# Antibody substitutions against dihydrolipoyllysine succinyltransferase

The antibody covered a glutamate-rich surface of dihydrolipoyllysine succinyltransferase, made up of short strands and neighboring loops, with a few lysines among the acids. All structures were modelled, and whether a substitution strengthened, weakened or maintained binding was decided by computation rather than measurement.

Target: MSVEIKVPKISEEGKSGVIIRWYRNEGDQVKEGEEICEVMIEKTTLRITAPSSGTLKIVKKDNDEIEEEEVIGFIES

Starting antibody Fv: VH: EVQLLESGGGLVQPGGSLRLSCAASGLNIDGYKMTWVRQAPGKGLEWVSGILVAVDKTYYADSVKGRFTISRDNSKNTLYLQMNSLRAEDTAVYYCAKLIRISRNGGYWGQGTLVTVSS VL: DIQMTQSPSSLSASVGDRVTITCRSSQGISNYLAWYQQKPEKAPQSLIYAASNLASGVPSRFSGSGSGTDFTLTISNLQPEDFATYYCQQSYSSPPTFGGGTKVEIK

Folding the sequences together gives this model.
């Protein structure tokens, strides 16, 4: 089972940003609600929490360009 | 309505300089990655440079690195491309664009401005 | 850099034809693939985002498919206004890169 980790939506305009850092590594076990990644969208810093418990799969790495609602990783269980 | 309006193109000798401008309306550039894309006469599209405006992160194609500088003035909602040490192969129509990444909010292009580098 | 190989470079077709244009990336790009249409003396215009989604106002005779490395733009029931050059563009990693273009000409 695979659950998408998405960049939060903060506007209706599809703003651009970057991944500041992941707090966890590829393959780590994470719990639902755990803070796992920090992103900046436009000028706003946001912390992303795990949407479910399971194994972290990273798709977009530290310093990668992102957009609102973009899938940046997965939680696999 | 998003509009991007380029200006500053013209005829210049090899080794010369030009500064292109792109005035944006209907879109605040500081929320996006803005780019310059060029098209030589009869040729395809070539990405030149980009800036992720909010974090002031700039990117350049290898063919222009060290010669071109992308910048912006957020108070004027305007993107710039300073082109130095111009060469004949830089001859192209230069487009200001917000390219498609993954969402529908992309694919905005200006009408382009022609740069001709010739002796 | 991710190279985008577009094929064919040109094709001739008649109104009403179905045409297929392919785009292949040098590495996996998931669905980070866009298609643009460009008419002579005009800026490119959006056709497809995220490999398969129609941009606003694009007729349903256009469709995109593919994921990973192999992508296809299909135009069913080709119309006179569809004679143009088509470009794919990846946005998976920086720098974004374009295919070489496919010119669709009237037969």
């Amino acid at each position: 089972m695979s659950v998408e980790i998405k960049v939060p939506k903060i506007s209706e305009e599809g703003k651009s940003g970057v991944i500041i850092r992941w707090y966890r590594n590829e393959g780590d076990q994470v719990k639902e609600g755990e803070e796992i990644c920090e992103v900046m969208i436009e000028k706003t810093t946001l912390r992303i929490t795990a949407p479910s418990s399971g194994t972290l799969k990273i798709v977009k790495k530290d310093n990668d360009e992102i957009e609102e609602e973009e899938v940046i990783g997965f939680i696999e269980s | 309505e998003v509009q991007l309006l380029e200006s500053g193109g013209g005829l210049v000798q090899p080794g010369g300089s030009l500064r292109l401008s792109c005035a944006a309306s209907g879109l605040n550039i500081d929320g996006y990655k803005m780019t310059w894309v060029r098209q030589a006469p009869g040729k395809g599209l070539e990405w030149v440079s980009g800036i992720l405006v909010a974090v002031d992160k700039t990117y350049y194609a290898d063919s222009v690195k060290g010669r071109f500088t992308i910048s912006r003035d957020n108070s004027k909602n305007t993107l710039y491309l300073q082109m130095n040490s111009l060469r004949a192969e830089d001859t192209a129509v230069y487009y200001c664009a917000k390219l498609i990444r993954i969402s529908r909010n992309g694919g905005y292009w200006g009408q382009g401005t022609l740069v001709t580098v010739s002796s | 850099d991710i190279q985008m190989t577009q094929s064919p470079s040109s094709l001739s077709a008649s109104v009403g034809d179905r045409v297929t244009i392919t785009c292949r990336s040098s590495q996996g790009i998931s669905n980070y693939l866009a298609w643009y249409q460009q008419k002579p003396e005009k800026a490119p215009q959006s056709l497809i985002y995220a490999a398969s989604n129609l941009a606003s106002g694009v007729p349903s005779r256009f469709s995109g498919s593919g994921s990973g490395t192999d992508f296809t733009l299909t135009i069913s029931n080709l119309q006179p206004e569809d004679f143009a050059t088509y470009y794919c563009q990846q946005s998976y990693s920086s720098p974004p890169t374009f295919g070489g273009g496919t010119k669709v000409e009237i037969k």

Numbering runs sequentially along each chain, not by an antibody convention. Each step was built on and compared with the template, the best design up to that point.

## Step 1: proline in place of heavy-chain Arg101, aspartate in place of light-chain Tyr32

With proline at heavy-chain 101 and aspartate at light-chain 32, predicted binding was much weaker. In CDR-H3, the arginine had formed salt bridges with target Glu65 and Glu70, while the CDR-L1 tyrosine had hydrogen-bonded to Glu70. The variant could not be placed reliably on the target. Proline may have distorted the loop, and aspartate may have repelled Glu70. The starting design remained the template.

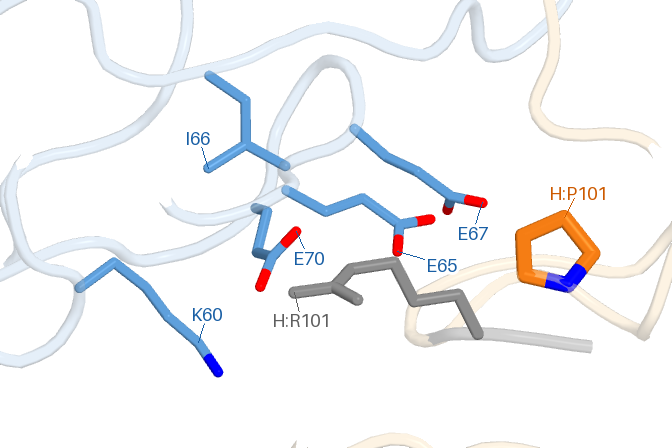
Proline (orange) in place of heavy-chain Arg101 (gray), overlaid on the earlier pose, with target Glu65, Glu67 and Glu70 in blue. Only one of the repeated predictions is pictured each time, with dashes for its possible hydrogen bonds; the text follows the consensus of the predictions, so the two can differ.

## Step 2: asparagine in place of heavy-chain Arg101, glutamine in place of light-chain Tyr32

Asparagine and glutamine at those same positions left predicted binding about the same. The arginine's salt bridges disappeared, but both amides hydrogen-bonded to target Glu70. Neutral donors could apparently serve this carboxylate too. Neither was kept.

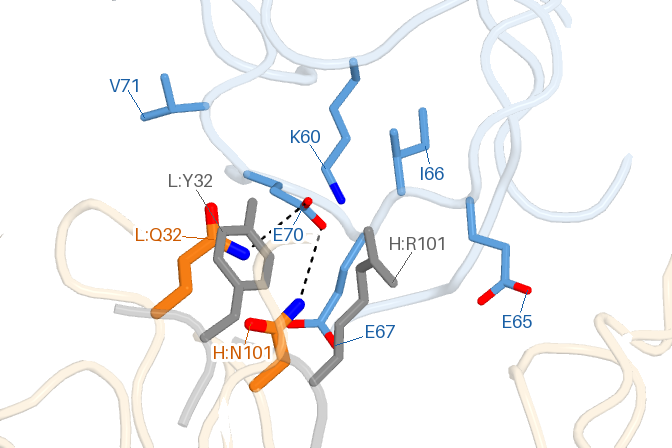
Asparagine at heavy-chain 101 and glutamine at light-chain 32, with target Glu67 and Glu70.

## Step 3: glycine in place of heavy-chain Leu52, leucine in place of light-chain Tyr32

When heavy-chain 52 became glycine and light-chain 32 became leucine, the modelled interaction got far weaker. The original CDR-H2 leucine had rested against target Ser16 and Gly17, whereas glycine only grazed Glu65. The new light-chain leucine made no lasting contact, and the antibody shifted on the target. Either loss could have been responsible, and both substitutions were discarded.

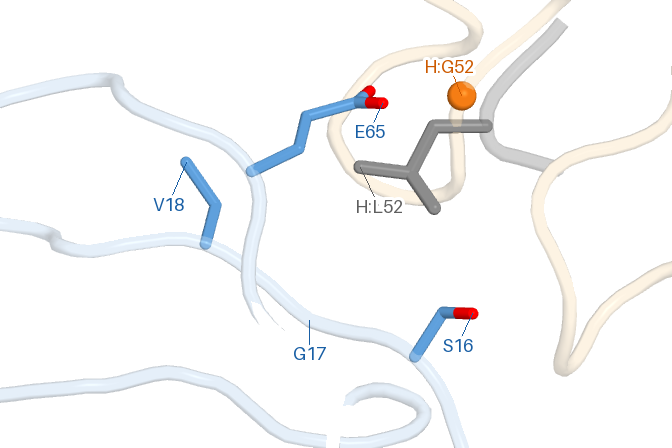
Glycine in place of heavy-chain Leu52, with target Ser16, Gly17 and Glu65.

## Step 4: lysine in place of heavy-chain Arg101

Lysine alone at heavy-chain 101 made predicted binding stronger. It preserved the salt bridge to target Glu70 and the hydrogen bond to the Glu65 backbone, gave up the Glu65 salt bridge, and added packing against Ile66. Its slimmer tip may have fitted this strand better. This variant became the template.

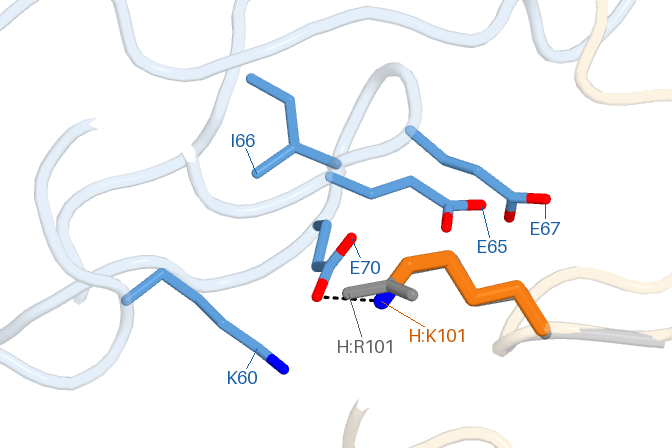
Lysine in place of heavy-chain Arg101, with target Glu65, Ile66 and Glu70.

## Step 5: histidine in place of heavy-chain Tyr32, lysine in place of heavy-chain Asn105

The modelled interaction got stronger with histidine at heavy-chain 32 and lysine at 105. Both original residues had hydrogen-bonded to the backbone of target Glu13. The CDR-H1 histidine bonded to its side chain instead and still lay against Glu13 and Lys15. The CDR-H3 lysine reached the Glu12 backbone and added contact with Gly14. A donor and a positive charge plausibly suited this acidic loop, though their contributions could not be separated. Both entered the template.

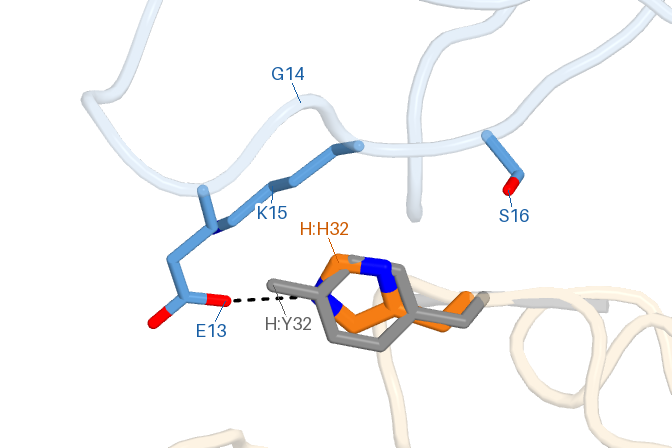
Histidine in place of heavy-chain Tyr32, with target Glu13 and Lys15.

## Step 6: alanine in place of heavy-chain Ile102, glutamate in place of heavy-chain Ser103

Alanine at heavy-chain 102 together with glutamate at 103 gave much weaker predicted binding. Alanine still touched target Glu70, as isoleucine had. The glutamate lost serine's hydrogen bond to target Glu67 and lay against Glu69. Repulsion between acids was a likely cause, although the smaller alanine may have contributed. The pair was dropped.

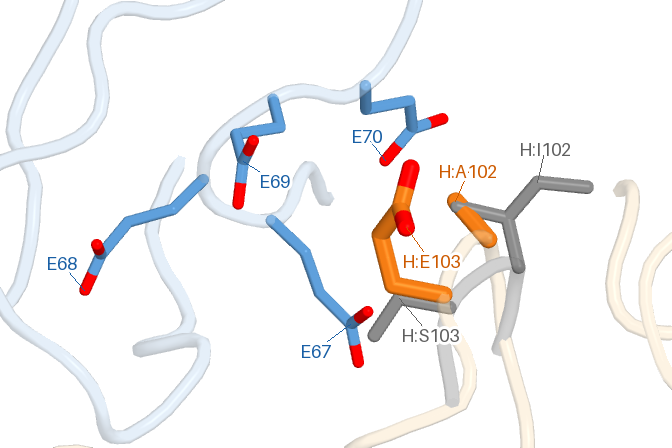
Alanine at heavy-chain 102 and glutamate at 103, with target Glu67, Glu69 and Glu70.

## Step 7: glutamate in place of heavy-chain Asp30, arginine in place of heavy-chain Tyr59

Predicted binding hardly changed with glutamate at heavy-chain 30 and arginine at 59. Like aspartate, the CDR-H1 glutamate paired with target Lys43 while sitting near the like-charged Glu42. The CDR-H2 arginine lost tyrosine's hydrogen bond to target Glu65, but heavy-chain Lys57 gained a salt bridge there, perhaps compensating. The template stood.

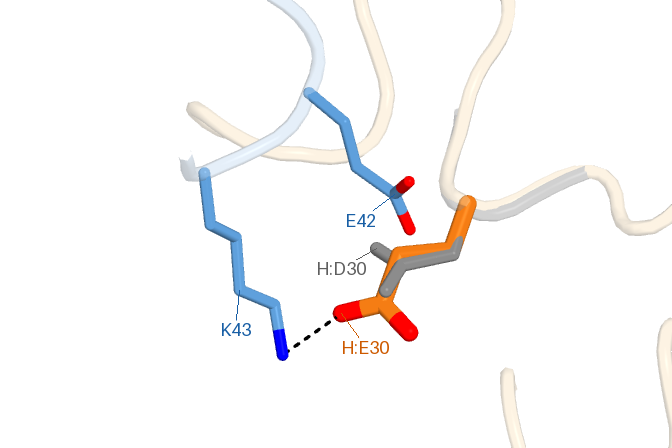
Glutamate in place of heavy-chain Asp30, with target Glu42 and Lys43.

## Step 8: histidine in place of heavy-chain Gly31

Histidine at heavy-chain 31 left the modelled interaction about as strong as before. It retained glycine's backbone hydrogen bond to target Ser16 and added bonds to Glu13 and Glu42. However, heavy-chain His32 lost its packing against target Lys15, and heavy-chain Ala54 lost Glu42, so the gains may have been offset. Glycine stayed.

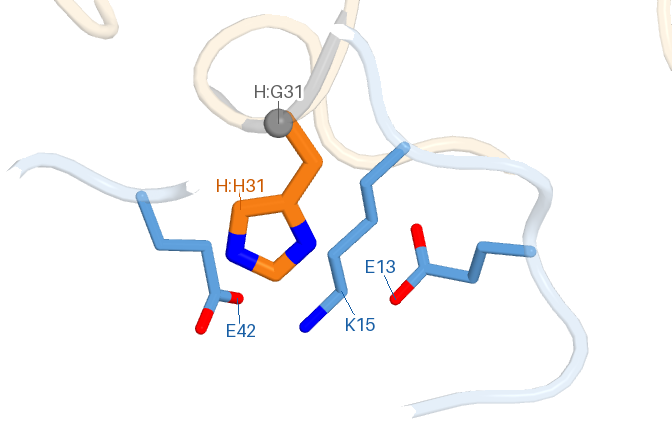
Histidine in place of heavy-chain Gly31, with target Glu13, Lys15 and Glu42.

## Step 9: alanine in place of heavy-chain Gly31, valine in place of heavy-chain Ile102

Alanine at heavy-chain 31 and valine at 102 made little difference to predicted binding. Alanine kept the backbone bond to target Ser16 and touched Lys15 and Glu42, while valine reproduced isoleucine's contact with Glu70. Both positions seemed tolerant of modest changes in size. Neither substitution was adopted.

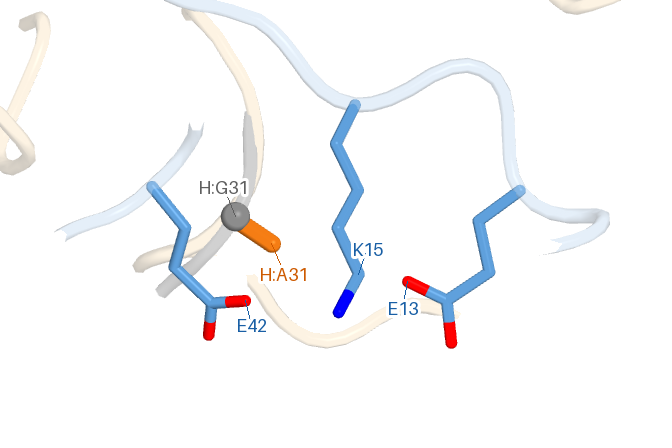
Alanine in place of heavy-chain Gly31, with target Lys15 and Glu42.

## Step 10: alanine in place of heavy-chain Leu52

With alanine at heavy-chain 52, predicted binding was weaker. Leucine's packing against target Ser16 vanished, leaving only a glancing contact with Glu65. Together with the earlier glycine variant, this suggested that a bulky side chain was needed to reach the small residues of this strand. Leucine was retained.

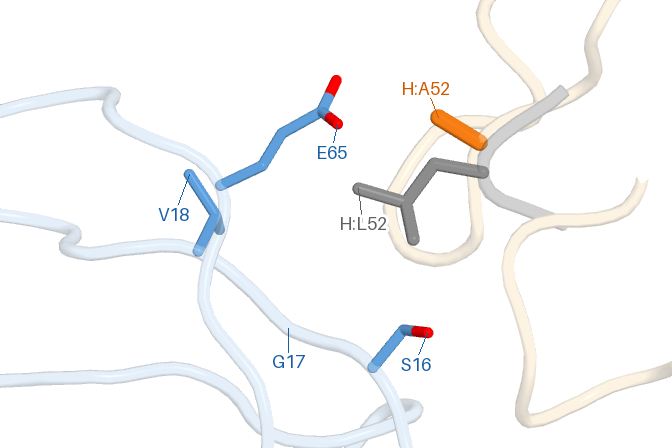
Alanine in place of heavy-chain Leu52, with target Ser16, Gly17 and Glu65.

## Step 11: arginine in place of heavy-chain Asn28

Arginine at heavy-chain 28 had no clear effect on predicted binding. Old and new side chains alike merely brushed target Glu13 from CDR-H1. A positive charge that found no partner apparently offered little, and the template was unchanged.

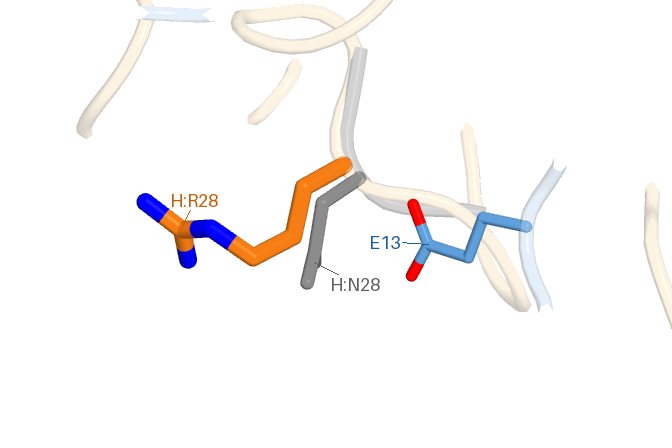
Arginine in place of heavy-chain Asn28, with target Glu13.

## Step 12: leucine in place of light-chain Tyr32

The modelled interaction got weaker with leucine alone at light-chain 32. Tyrosine had packed against target Lys60 and Glu70 and hydrogen-bonded to the latter. Leucine held neither, and heavy-chain Lys101 and Ser103 also lost hydrogen bonds to the target. Since glutamine had been tolerated in a pair, a donor able to reach Glu70 seemed more important than the ring. Tyrosine stayed.

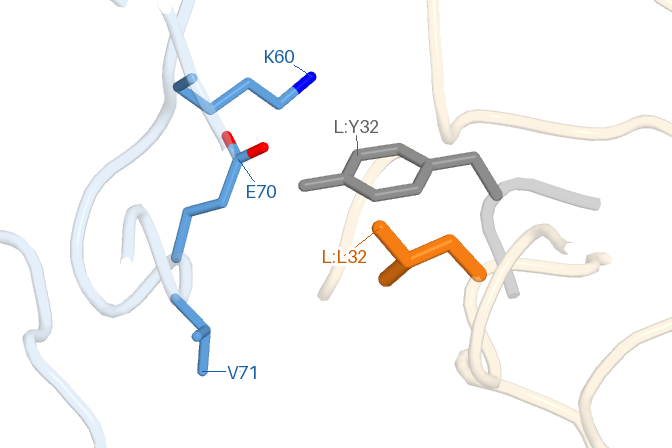
Leucine in place of light-chain Tyr32, with target Lys60 and Glu70.

## Step 13: lysine in place of heavy-chain Ala54

Putting lysine at heavy-chain 54 made predicted binding weaker. In CDR-H2, alanine had touched target Glu42. Lysine lay against both Glu42 and Lys43 without forming a salt bridge, and heavy-chain Leu52 lost contact with target Ser16. The long, charged side chain may have crowded the loop or been repelled by Lys43. It was discarded.

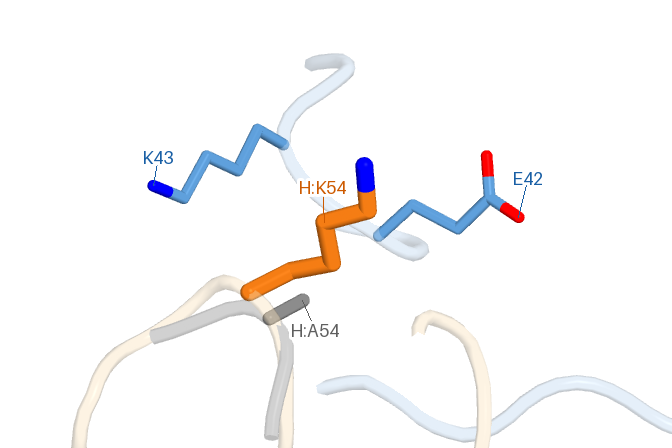
Lysine in place of heavy-chain Ala54, with target Glu42 and Lys43.

## Step 14: leucine in place of heavy-chain His32, arginine in place of heavy-chain Lys101

Leucine at heavy-chain 32 with arginine restored at 101 kept predicted binding roughly level. Leucine packed like histidine but could not hydrogen-bond to target Glu13, and arginine kept the Glu70 salt bridge while losing Ile66. New backbone hydrogen bonds from heavy-chain Asn28 to target Glu13 and Lys15 may have made up the difference. The template kept histidine and lysine.

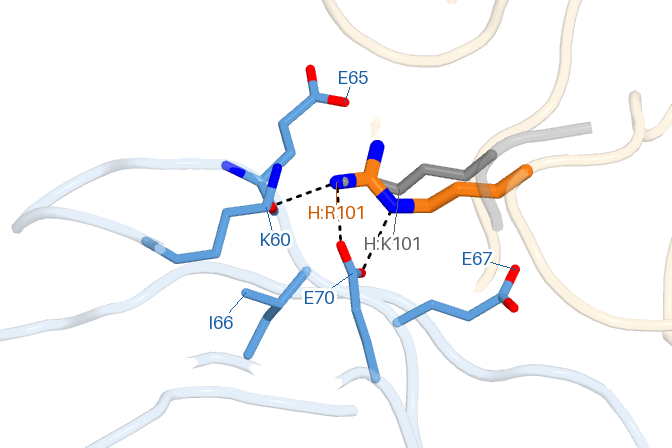
Arginine in place of heavy-chain Lys101, with target Glu65, Ile66 and Glu70.

## Step 15: methionine in place of heavy-chain Val53, arginine in place of heavy-chain Lys57

With methionine at heavy-chain 53 and arginine at 57, predicted binding was stronger. Neither CDR-H2 position had held a persistent contact in the template. Arginine now hydrogen-bonded to the backbone of target Asn63, while methionine only skimmed Lys43. Heavy-chain Asp56 gained a salt bridge with target Lys43, and heavy-chain Leu52 regained Gly17. The loop may have settled better as a whole, so neither substitution could be credited alone. Both were kept.

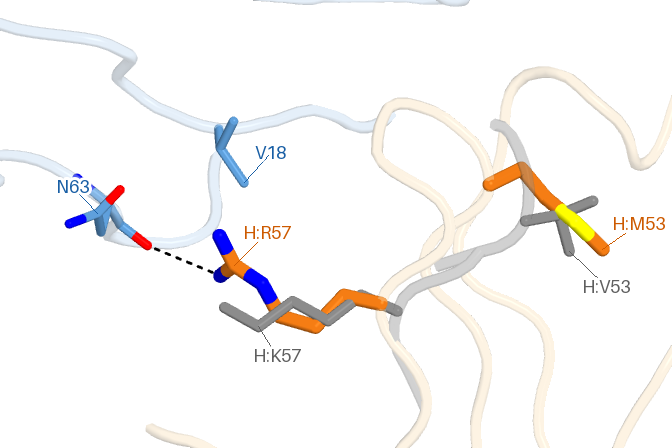
Arginine at heavy-chain 57 and methionine at 53, with target Val18 and Asn63.

## The resulting antibody

The best design carried heavy-chain His32, Met53, Arg57, Lys101 and Lys105, with the light chain unchanged. Its predicted binding was far stronger than at the start, and its interface was modelled with confidence.

Final antibody Fv: VH: EVQLLESGGGLVQPGGSLRLSCAASGLNIDGHKMTWVRQAPGKGLEWVSGILMAVDRTYYADSVKGRFTISRDNSKNTLYLQMNSLRAEDTAVYYCAKLIKISRKGGYWGQGTLVTVSS VL: DIQMTQSPSSLSASVGDRVTITCRSSQGISNYLAWYQQKPEKAPQSLIYAASNLASGVPSRFSGSGSGTDFTLTISNLQPEDFATYYCQQSYSSPPTFGGGTKVEIK

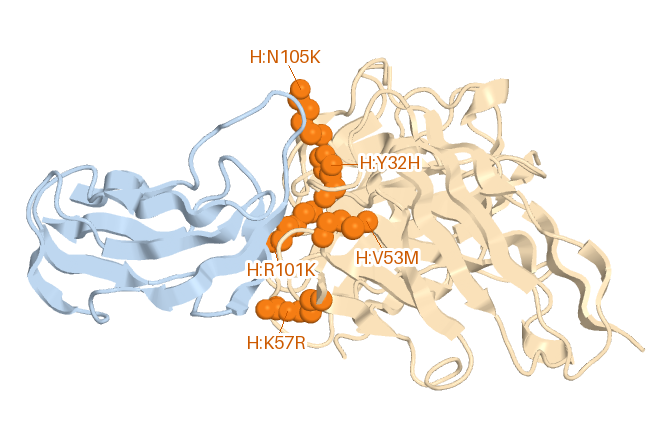
The final complex, with the target in pale blue, the antibody in pale orange and the substituted side chains as orange spheres.

## What the target wanted from a binder

The predictions favored hydrogen-bond donors and well-placed positive charges along the target's stretch from Glu65 to Glu70. Heavy-chain Lys33 paired with target Glu65, heavy-chain Ser103 bonded to target Glu67, and heavy-chain Lys101 and light-chain Tyr32 converged on target Glu70. At the target's Glu12–Glu13 loop, heavy-chain His32 and Lys105 were favored as a pair.

Over target Ser16 and Gly17, the models preferred leucine's bulk at heavy-chain 52, with heavy-chain 31 and 33 bonding to Ser16 through their backbones. Heavy-chain Arg57, introduced with Met53, supplied a donor for the target's Asn63 backbone.

The predictions argued against shrinking heavy-chain 52, putting lysine at heavy-chain 54, or removing the donor at light-chain 32. Proline at heavy-chain 101 and acids at heavy-chain 103 or light-chain 32 also looked risky, though each was tested only in a pair. Even on this acidic surface, added positive charge was not enough by itself: the favored side chains reached a specific partner.